The starting design is an antibody Fv modelled against a c-type cytochrome from Rhodobacterales. Its light chain covers a histidine-rich patch and neighbouring loops, while its heavy chain lies along a charged helix near the target's C-terminus.

Target: MPETVDLSQGAALYAQNCATCHGAELEGQPDWRTPGADGILPAPPHDDTGHTWHHSDAVLYNYTALGGDEVMARMGVTFDSGMPGFADSLTPQEIWNILAYIRSTWPDRIQEIQAVRTEAEISARGDR

Starting design: VH: QVQLVQSGAEVKKPGASVKVSCKASGYDVTYHFMHWVRQAPGQGLEWMGETSLKDGGTTYNEKFKGKATMTRDTSTSTAYMELSSLRSEDTAVYYCTILSEYDDDDGYWGQGTLVTVSS VL: DIVMTQTPLSLSVTPGQPASISCRSSQSLLDFLGYSYLEWYLQKPGQSPKLLIYKASNRASGVPDRFSGSGSGTDFTLKISRVEAEDVGVYYCFQRDYVSSTFGQGTKLEIK

Modelled complex:
Amino acid sequence: MPETVDLSQGAALYAQNCATCHGAELEGQPDWRTPGADGILPAPPHDDTGHTWHHSDAVLYNYTALGGDEVMARMGVTFDSGMPGFADSLTPQEIWNILAYIRSTWPDRIQEIQAVRTEAEISARGDR
Amino acid sequence: QVQLVQSGAEVKKPGASVKVSCKASGYDVTYHFMHWVRQAPGQGLEWMGETSLKDGGTTYNEKFKGKATMTRDTSTSTAYMELSSLRSEDTAVYYCTILSEYDDDDGYWGQGTLVTVSS
Amino acid sequence: DIVMTQTPLSLSVTPGQPASISCRSSQSLLDFLGYSYLEWYLQKPGQSPKLLIYKASNRASGVPDRFSGSGSGTDFTLKISRVEAEDVGVYYCFQRDYVSSTFGQGTKLEIK
């Protein structure tokens, strides 16, 4: 994540691009843990009740930029996703500002857990 | 090549406290969590909580809040778990373990520390 | 808290025969990347637990290919295609989907 982020812009962009699916209060869709009849998961929460904080900054950025189908294809995983990619409509900085906003809504302990996962991933790749 | 070496067995009376240590070696554990797991005699495994080795932040299983205190010392790469107000039902083997989110070799476990509480 | 329920709690198997252990989660462990935060451990008599399977279906380093994990979401299975004498011990499923992690009750495997 960049050193400088704009949380106000992030909140606005979240409301414009994400909230329809993920909820204005980051609560996700009803029954989000269960795939629908088409095998696609409903939009999960982005608060501390969901799985967003389980993943490094890089994973979250790539998933948002590329969308679920492209990420699954690159991983070689057969799993259908309803998450669109935003790289064609949002700049990299705007995507980071959205992610920074989401992170800022979490309890401090959850923010720490996610930050440690980002740092561990960087350390394992030798990018320190 | 990670090793977790725990302190030796303890025998305590009810009402006492005990502090179990877990020293990590052969691995930079700064970006990892130390987990603590209890196993009472003849019983299953029970997750007690975790401590961030980076900043000392801790998450407890609700059952053990007020009973267990988990800390760490970065200068010695050692984690600690202290049990207070010991009762006979606290008799168990206590394990420390490191789990890594990005390493398929995670699952490094200490040898276990038997804590016996008897009058 | 997420409750993990194992079935059966005890299993007696003739050497060379298959074995199967089920684990059910009270909440789905499925992630939007398509994998589940479920691990399997074996605790051999007198030893610390050792990781067998992570993310529901991936064998840990050094684990024989007769062990396989399957399942997604709430229902998971550990299979041993041909049980050997060294497989004796207690098998645990373990969820890491949330801040507070949970073991199943354990399944004791014995040789008949």
């Amino acid at each position: 994540m960049p050193e400088t982020v704009d949380l106000s812009q992030g909140a606005a962009l979240y409301a414009q691009n994400c909230a329809t699916c993920h909820g204005a209060e980051l609560e996700g869709q009803p029954d989000w843990r269960t795939p629908g009849a088409d095998g696609i998961l409903p939009a999960p929460p982005h608060d501390d009740t969901g799985h967003t904080w389980h993943h490094s900054d890089a994973v979250l950025y790539n998933y948002t930029a590329l969308g679920g189908d492209e990420v699954m294809a690159r991983m070689g995983v057969t799993f259908d996703s309803g998450m669109p990619g935003f790289a064609d409509s949002l700049t990299p900085q705007e995507i980071w500002n959205i992610l920074a906003y989401i992170r800022s809504t979490w309890p401090d302990r959850i923010q720490e857990i996610q930050a440690v996962r980002t740092e561990a991933e960087i350390s394992a790749r030798g990018d320190r | 090549q990670v090793q977790l070496v725990q302190s030796g067995a303890e025998v305590k009376k009810p009402g006492a406290s005990v502090k179990v240590s877990c020293k990590a070696s052969g691995y930079d554990v700064t970006y990892h969590f130390m987990h603590w797991v209890r196993q009472a005699p003849g019983q299953g495994l029970e997750w007690m909580g975790e401590t961030s080795l980076k900043d000392g932040g801790t998450t407890y299983n609700e059952k053990f809040k007020g009973k267990a205190t988990m800390t760490r010392d970065t200068s010695t790469s050692t984690a600690y778990m202290e049990l207070s107000s010991l009762r006979s039902e606290d008799t168990a083997v206590y394990y420390c373990t490191i789990l890594s989110e990005y390493d398929d070799d995670d699952g490094y476990w200490g040898q276990g520390t038997l804590v016996t509480v008897s009058s | 808290d997420i409750v993990m329920t194992q079935t059966p709690l005890s299993l007696s198997v003739t050497p060379g025969q298959p074995a199967s252990i089920s684990c059910r989660s009270s909440q789905s462990l499925l992630d939007f990347l398509g994998y589940s935060y479920l691990e399997w451990y074996l605790q051999k008599p007198g030893q610390s637990p050792k990781l067998l399977i992570y993310k529901a279906s991936n064998r840990a380093s050094g684990v024989p290919d007769r062990f396989s994990g399957s399942g997604s979401g709430t229902d998971f299975t550990l299979k041993i295609s041909r049980v050997e004498a060294e497989d004796v011990g207690v098998y645990y499923c373990f969820q890491r989907d949330y801040v507070s992690s949970t073991f199943g009750q354990g399944t004791k495997l014995e040789i008949k």

All structures and binding effects here are computed rather than measured, and may be mistaken. Numbering is sequential along each chain. Each candidate is made from, and compared with, the best design so far, called the template.

The first candidate changes light-chain Leu30 to Phe in CDR-L1, where the leucine rests against target Leu41 and Phe79. It ranks far worse. No reliable pose emerges, but the ring may be too bulky for this hydrophobic spot.

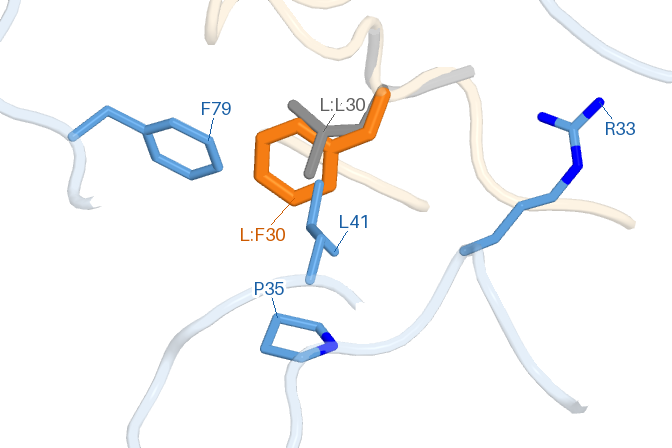
Light-chain Leu30 to Phe, with the old side chain gray, the new one orange, and target Arg33, Pro35, Leu41 and Phe79 blue. Here and below, any dashes link polar atoms that lie close in one sampled model; a bond that most other predictions lack is treated as absent in the text.

Light-chain Ser28 to Asp alters a residue that lies against target Arg33 and hydrogen-bonds to its backbone. Computed binding goes down. Aspartate stays against the arginine but loses that bond, probably because it lacks serine's hydroxyl donor.

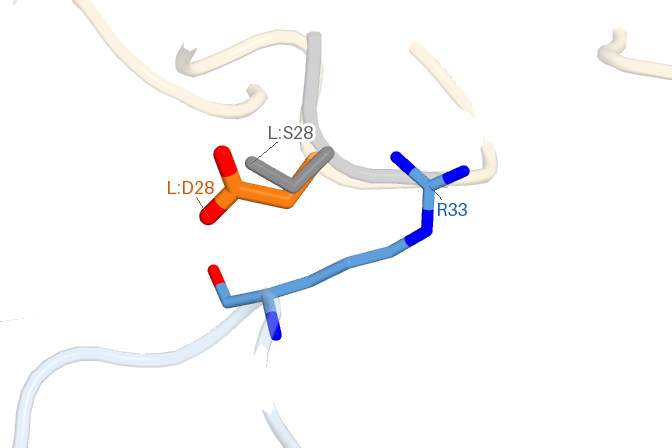
Light-chain Ser28 to Asp beside target Arg33.

Next, heavy-chain Tyr31 to Ile in CDR-H1 accompanies light-chain Leu29 to Lys and Gly34 to Leu. The tyrosine contacts target Glu119 and Ala120, the leucine has no steady partner, and the glycine grazes target Met72 and Phe79. The candidate ranks worse. Light-chain Leu34 packs against that pair, but heavy-chain Ile31 loses target Ala120, and the salt bridge from heavy-chain Glu101 to target Arg117 disappears. Such losses may outweigh the added packing.

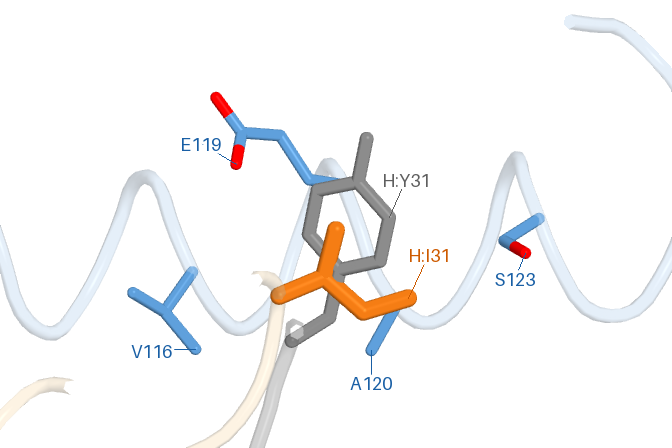
Heavy-chain Tyr31 to Ile with target Val116, Glu119, Ala120 and Ser123.

Light-chain Leu33 to Ile reshapes a CDR-L1 side chain nestled among target His55, Tyr63 and Met72. Computed binding drops sharply. The complex cannot be placed with confidence, so contacts do not explain the large effect of this small change.

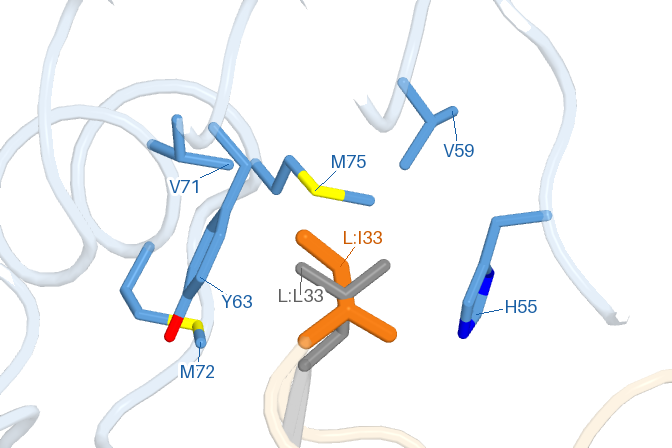
Light-chain Leu33 to Ile among target His55, Tyr63 and Met72.

Heavy-chain Asp55 to Ser replaces a CDR-H2 carboxylate that sits against target Glu112. This candidate ranks better and becomes the template. Serine keeps the contact without the negative charge, which likely relieves repulsion. Elsewhere, light-chain Tyr37 gains packing with target His51, and light-chain Tyr98 leaves target Arg33.

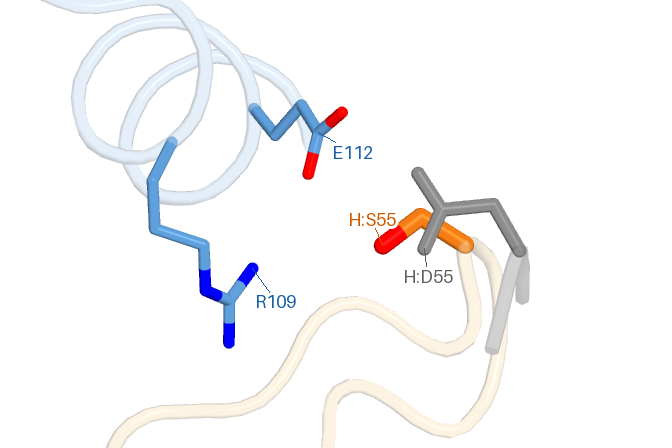
Heavy-chain Asp55 to Ser near target Arg109 and Glu112.

Heavy-chain Ser52 to Gln and Tyr102 to Phe are combined with light-chain Leu30 to Glu. The serine brushes target Arg109 and Val116, the tyrosine skims target Ala120 and Glu121, and the leucine meets target Leu41 and Phe79. The result ranks much worse, without a dependable pose. A charge in the leucine's hydrophobic site is a plausible cause, though it is not tested alone.

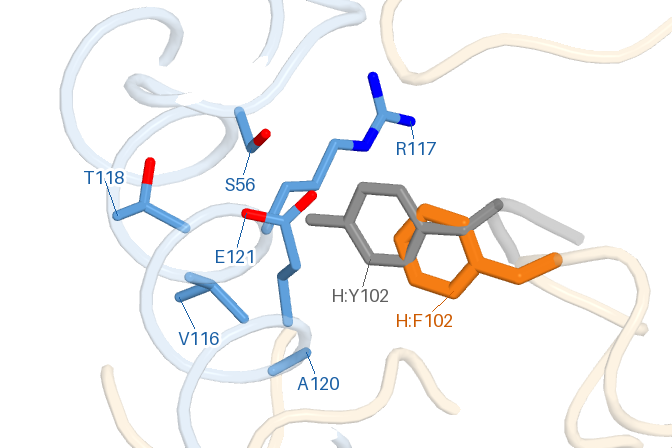
Heavy-chain Tyr102 to Phe, laid onto the template's pose, near target Arg117, Ala120 and Glu121.

Another candidate joins heavy-chain Phe33 to Pro with light-chain Phe32 to Asn and Tyr98 to Arg. On the target, the heavy-chain ring covers Ile113 and Val116, the light-chain phenylalanine touches Pro44, His51, Thr52, His55 and Tyr63, and the tyrosine meets Thr49 and Trp53. Computed binding is about unchanged, and the template stays. Proline retains target Val116, asparagine hydrogen-bonds to target Tyr63, and arginine bonds to the backbone of target Thr49 and Gly50. These bonds may offset the lost packing and the new positive charge near target Arg33.

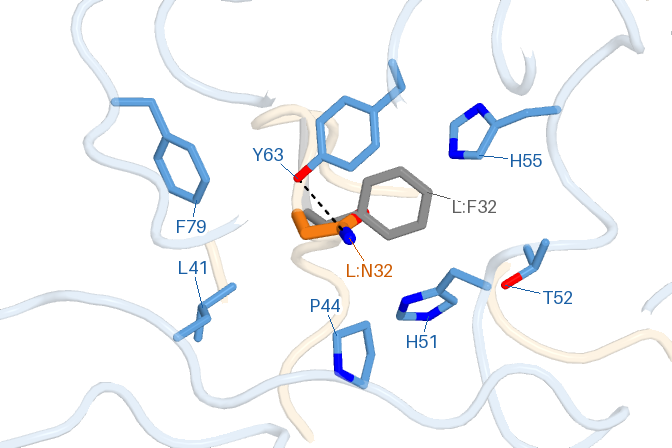
Light-chain Phe32 to Asn with target Pro44, His51, Thr52, His55 and Tyr63.

Heavy-chain Tyr31 to Asp and Gly57 to Tyr come with light-chain Asp31 to Met. The original tyrosine lies along target Glu119, Ala120 and Ser123, the glycine backbone bonds to target Arg109, and the aspartate touches target His51 and hydrogen-bonds to His55. Computed binding falls steeply, and the pose is uncertain. Losing the histidine bond or placing an acid beside target Glu119 could each contribute.

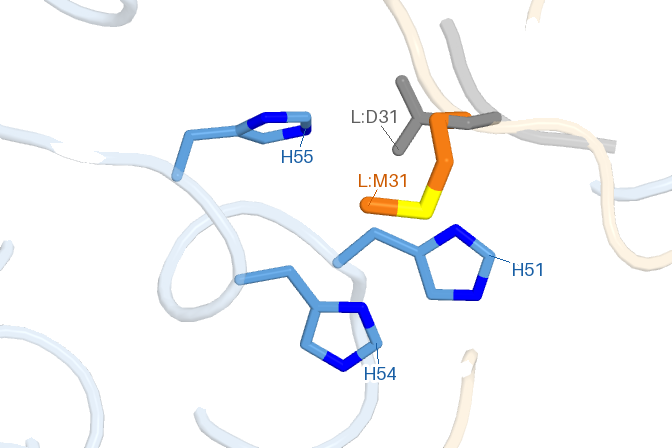
Light-chain Asp31 to Met beside target His51, His54 and His55.

The next mutations are heavy-chain Glu50 to Gln and Tyr102 to Ser, plus light-chain Phe32 to Tyr. The glutamate forms a salt bridge with target Arg109, the tyrosine only skims the helix, and the phenylalanine sits among target His51, His55 and Tyr63. This set ranks far worse and yields no trustworthy pose. Neutralizing the bridge may be costly, as may adding a hydroxyl to a closely surrounded ring.

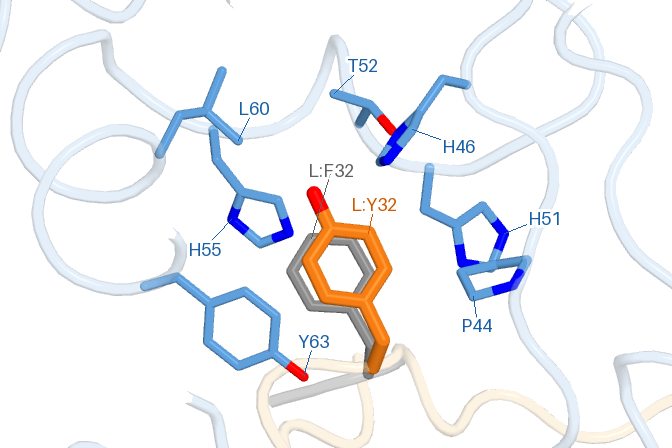
Light-chain Phe32 to Tyr among target Pro44, His51, His55 and Tyr63.

Heavy-chain Thr58 to Val, at a glancing contact with target Arg109, is tried with light-chain Asp31 to Asn and Asp97 to Ile. The first aspartate bonds to target His55; the second, in CDR-L3, pairs with target Arg33 and bonds to His51 and His54. A large fall in computed binding follows. No pose is well defined, but removing both carboxylates probably disrupts this polar network.

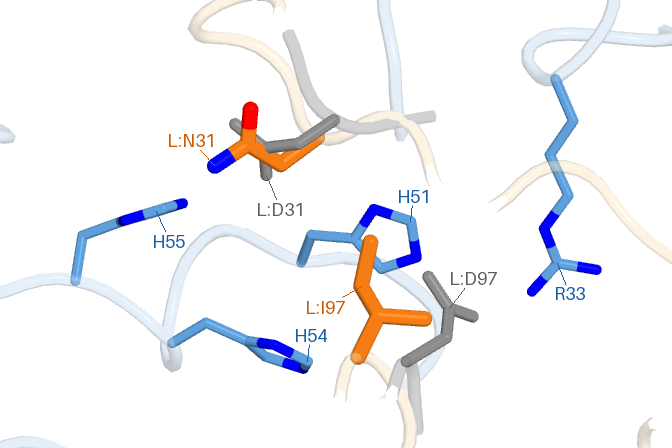
Light-chain Asp97 to Ile and Asp31 to Asn with target Arg33, His51, His54 and His55.

Heavy-chain Asp28 to Asn and Tyr102 to Gly accompany light-chain Val99 to Ala. The aspartate has no stable contact, the tyrosine grazes target Ala120 and Glu121, and the valine leans on target Trp53. The candidate ranks worse. None of the replacements holds a steady contact, suggesting that the shortened side chains give up useful packing.

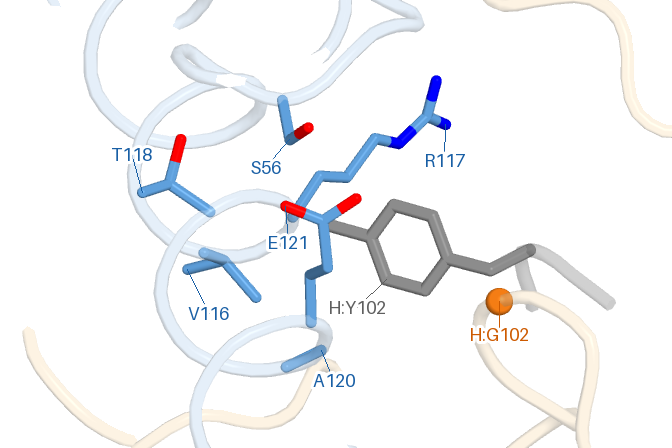
Heavy-chain Tyr102 to Gly near target Arg117, Ala120 and Glu121.

Heavy-chain Tyr31 to Leu and Glu101 to Ile are grouped with light-chain Asp31 to Arg. The old residues respectively pack along the helix, form the salt bridge to target Arg117, and bond to target His55. Computed binding goes far down, leaving no credible pose. Every candidate replacing light-chain Asp31 has fared similarly, which suggests its carboxylate matters, although other mutations always accompany the change.

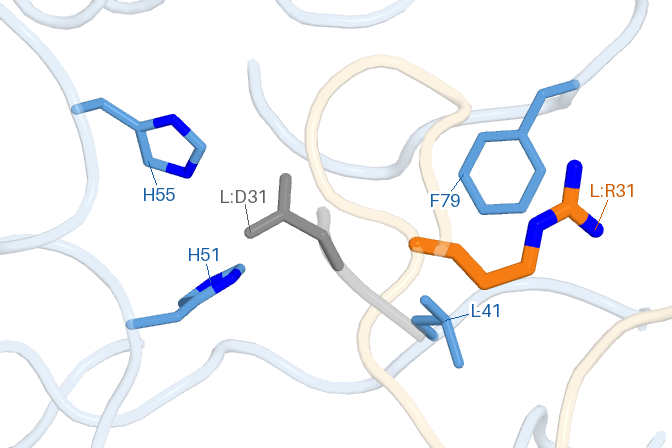
Light-chain Asp31 to Arg with target Leu41, His51, His55 and Phe79.

Heavy-chain Glu101 to Tyr changes only the CDR-H3 partner of target Arg117. It ranks worse. The ring lies against the arginine, but apparently does not make up for the charge pair. Heavy-chain Tyr31 also loses its hold on target Ala120 and Ser123.

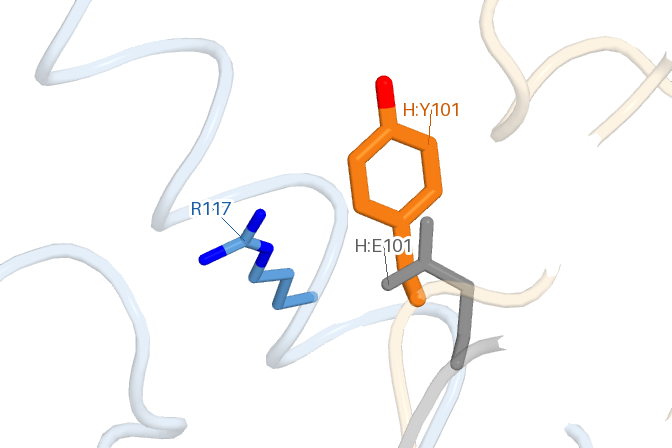
Heavy-chain Glu101 to Tyr beside target Arg117.

Heavy-chain Asp28 to Asn and Ser55 to Tyr are combined with light-chain Tyr37 to Asp. The old aspartate lacks a steady partner, the serine touches target Glu112, and the tyrosine contacts target His51 and His54 while bonding to His55. The ranking is essentially level, so the template is retained. Heavy-chain Tyr55 spreads over target Glu112 and Val116 and hydrogen-bonds to Glu119, whereas light-chain Asp37 loses contact and the bridge to target Arg117 breaks. Gains and losses may cancel.

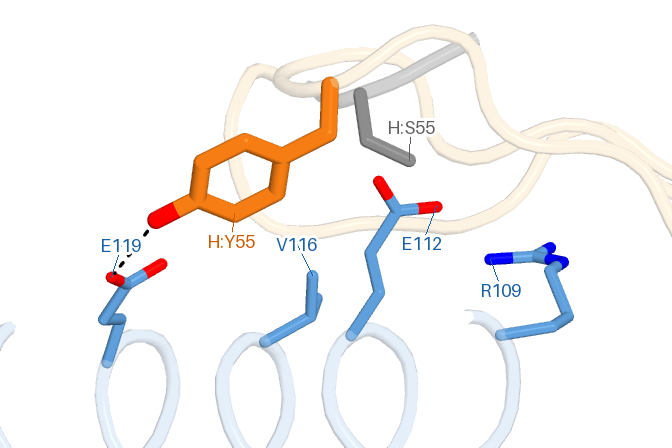
Heavy-chain Ser55 to Tyr with target Arg109, Glu112, Val116 and Glu119.

A candidate confined to the light chain carries Leu33 to Ile, Tyr98 to Ser and Val99 to Ile. The leucine contacts target His55, Tyr63 and Met72, both CDR-L3 residues touch target Trp53, and the tyrosine also reaches target Thr49. Computed binding goes up, and these mutations are kept. Light-chain Ile33 preserves the leucine's contacts, while the serine just brushes target Trp53 and light-chain Ile99 now meets target Ile110 and Ile113. That hydrophobic packing may explain the gain, though it is not isolated. Since light-chain Leu33 to Ile alone ranks far worse in the starting design, its effect seems to depend on the surrounding sequence.

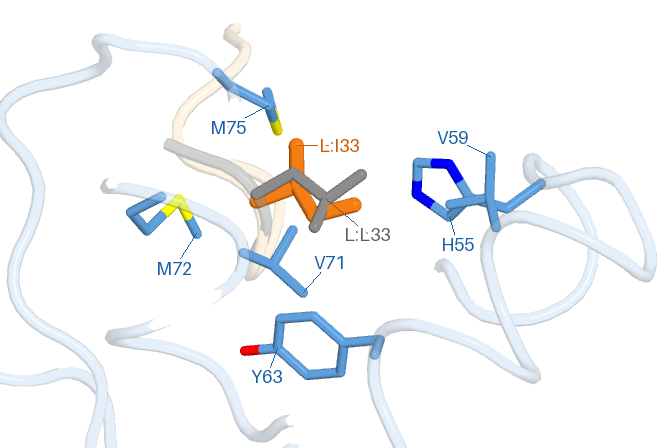
Light-chain Leu33 to Ile with target His55, Val59, Tyr63 and Met72.

The best design overall carries heavy-chain Ser55 and light-chain Ile33, Ser98 and Ile99. It ranks far better than the start, and its interface is predicted with moderate confidence.

Final design: VH: QVQLVQSGAEVKKPGASVKVSCKASGYDVTYHFMHWVRQAPGQGLEWMGETSLKSGGTTYNEKFKGKATMTRDTSTSTAYMELSSLRSEDTAVYYCTILSEYDDDDGYWGQGTLVTVSS VL: DIVMTQTPLSLSVTPGQPASISCRSSQSLLDFIGYSYLEWYLQKPGQSPKLLIYKASNRASGVPDRFSGSGSGTDFTLKISRVEAEDVGVYYCFQRDSISSTFGQGTKLEIK

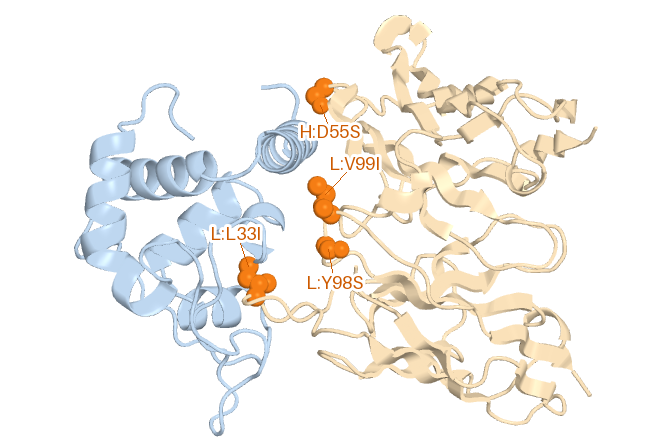
The final complex, with the target pale blue, the binder pale orange, and side chains that differ from the start as orange spheres.

Along the target's charged helix, the predictions favor complementary charges: heavy-chain Glu50 and Glu101 opposite target Arg109 and Arg117, and a neutral residue at heavy-chain position 55 beside target Glu112. Heavy-chain Tyr31 and Phe33 and light-chain Ile99 supply packing on the same helix. Around the target's histidines and Arg33, the favored pattern is a hydroxyl at light-chain position 28 and acids at 31 and 97, flanked by leucine at 30, phenylalanine at 32 and an aliphatic residue at 33. The evidence is most direct for heavy-chain positions 55 and 101 and light-chain positions 28 and 30, and rests elsewhere mainly on contacts and combined mutations. The predictions argue against an acid beside target Glu112, a ring or charge at light-chain position 30, trimming light-chain position 99, and trading salt bridges for packing alone.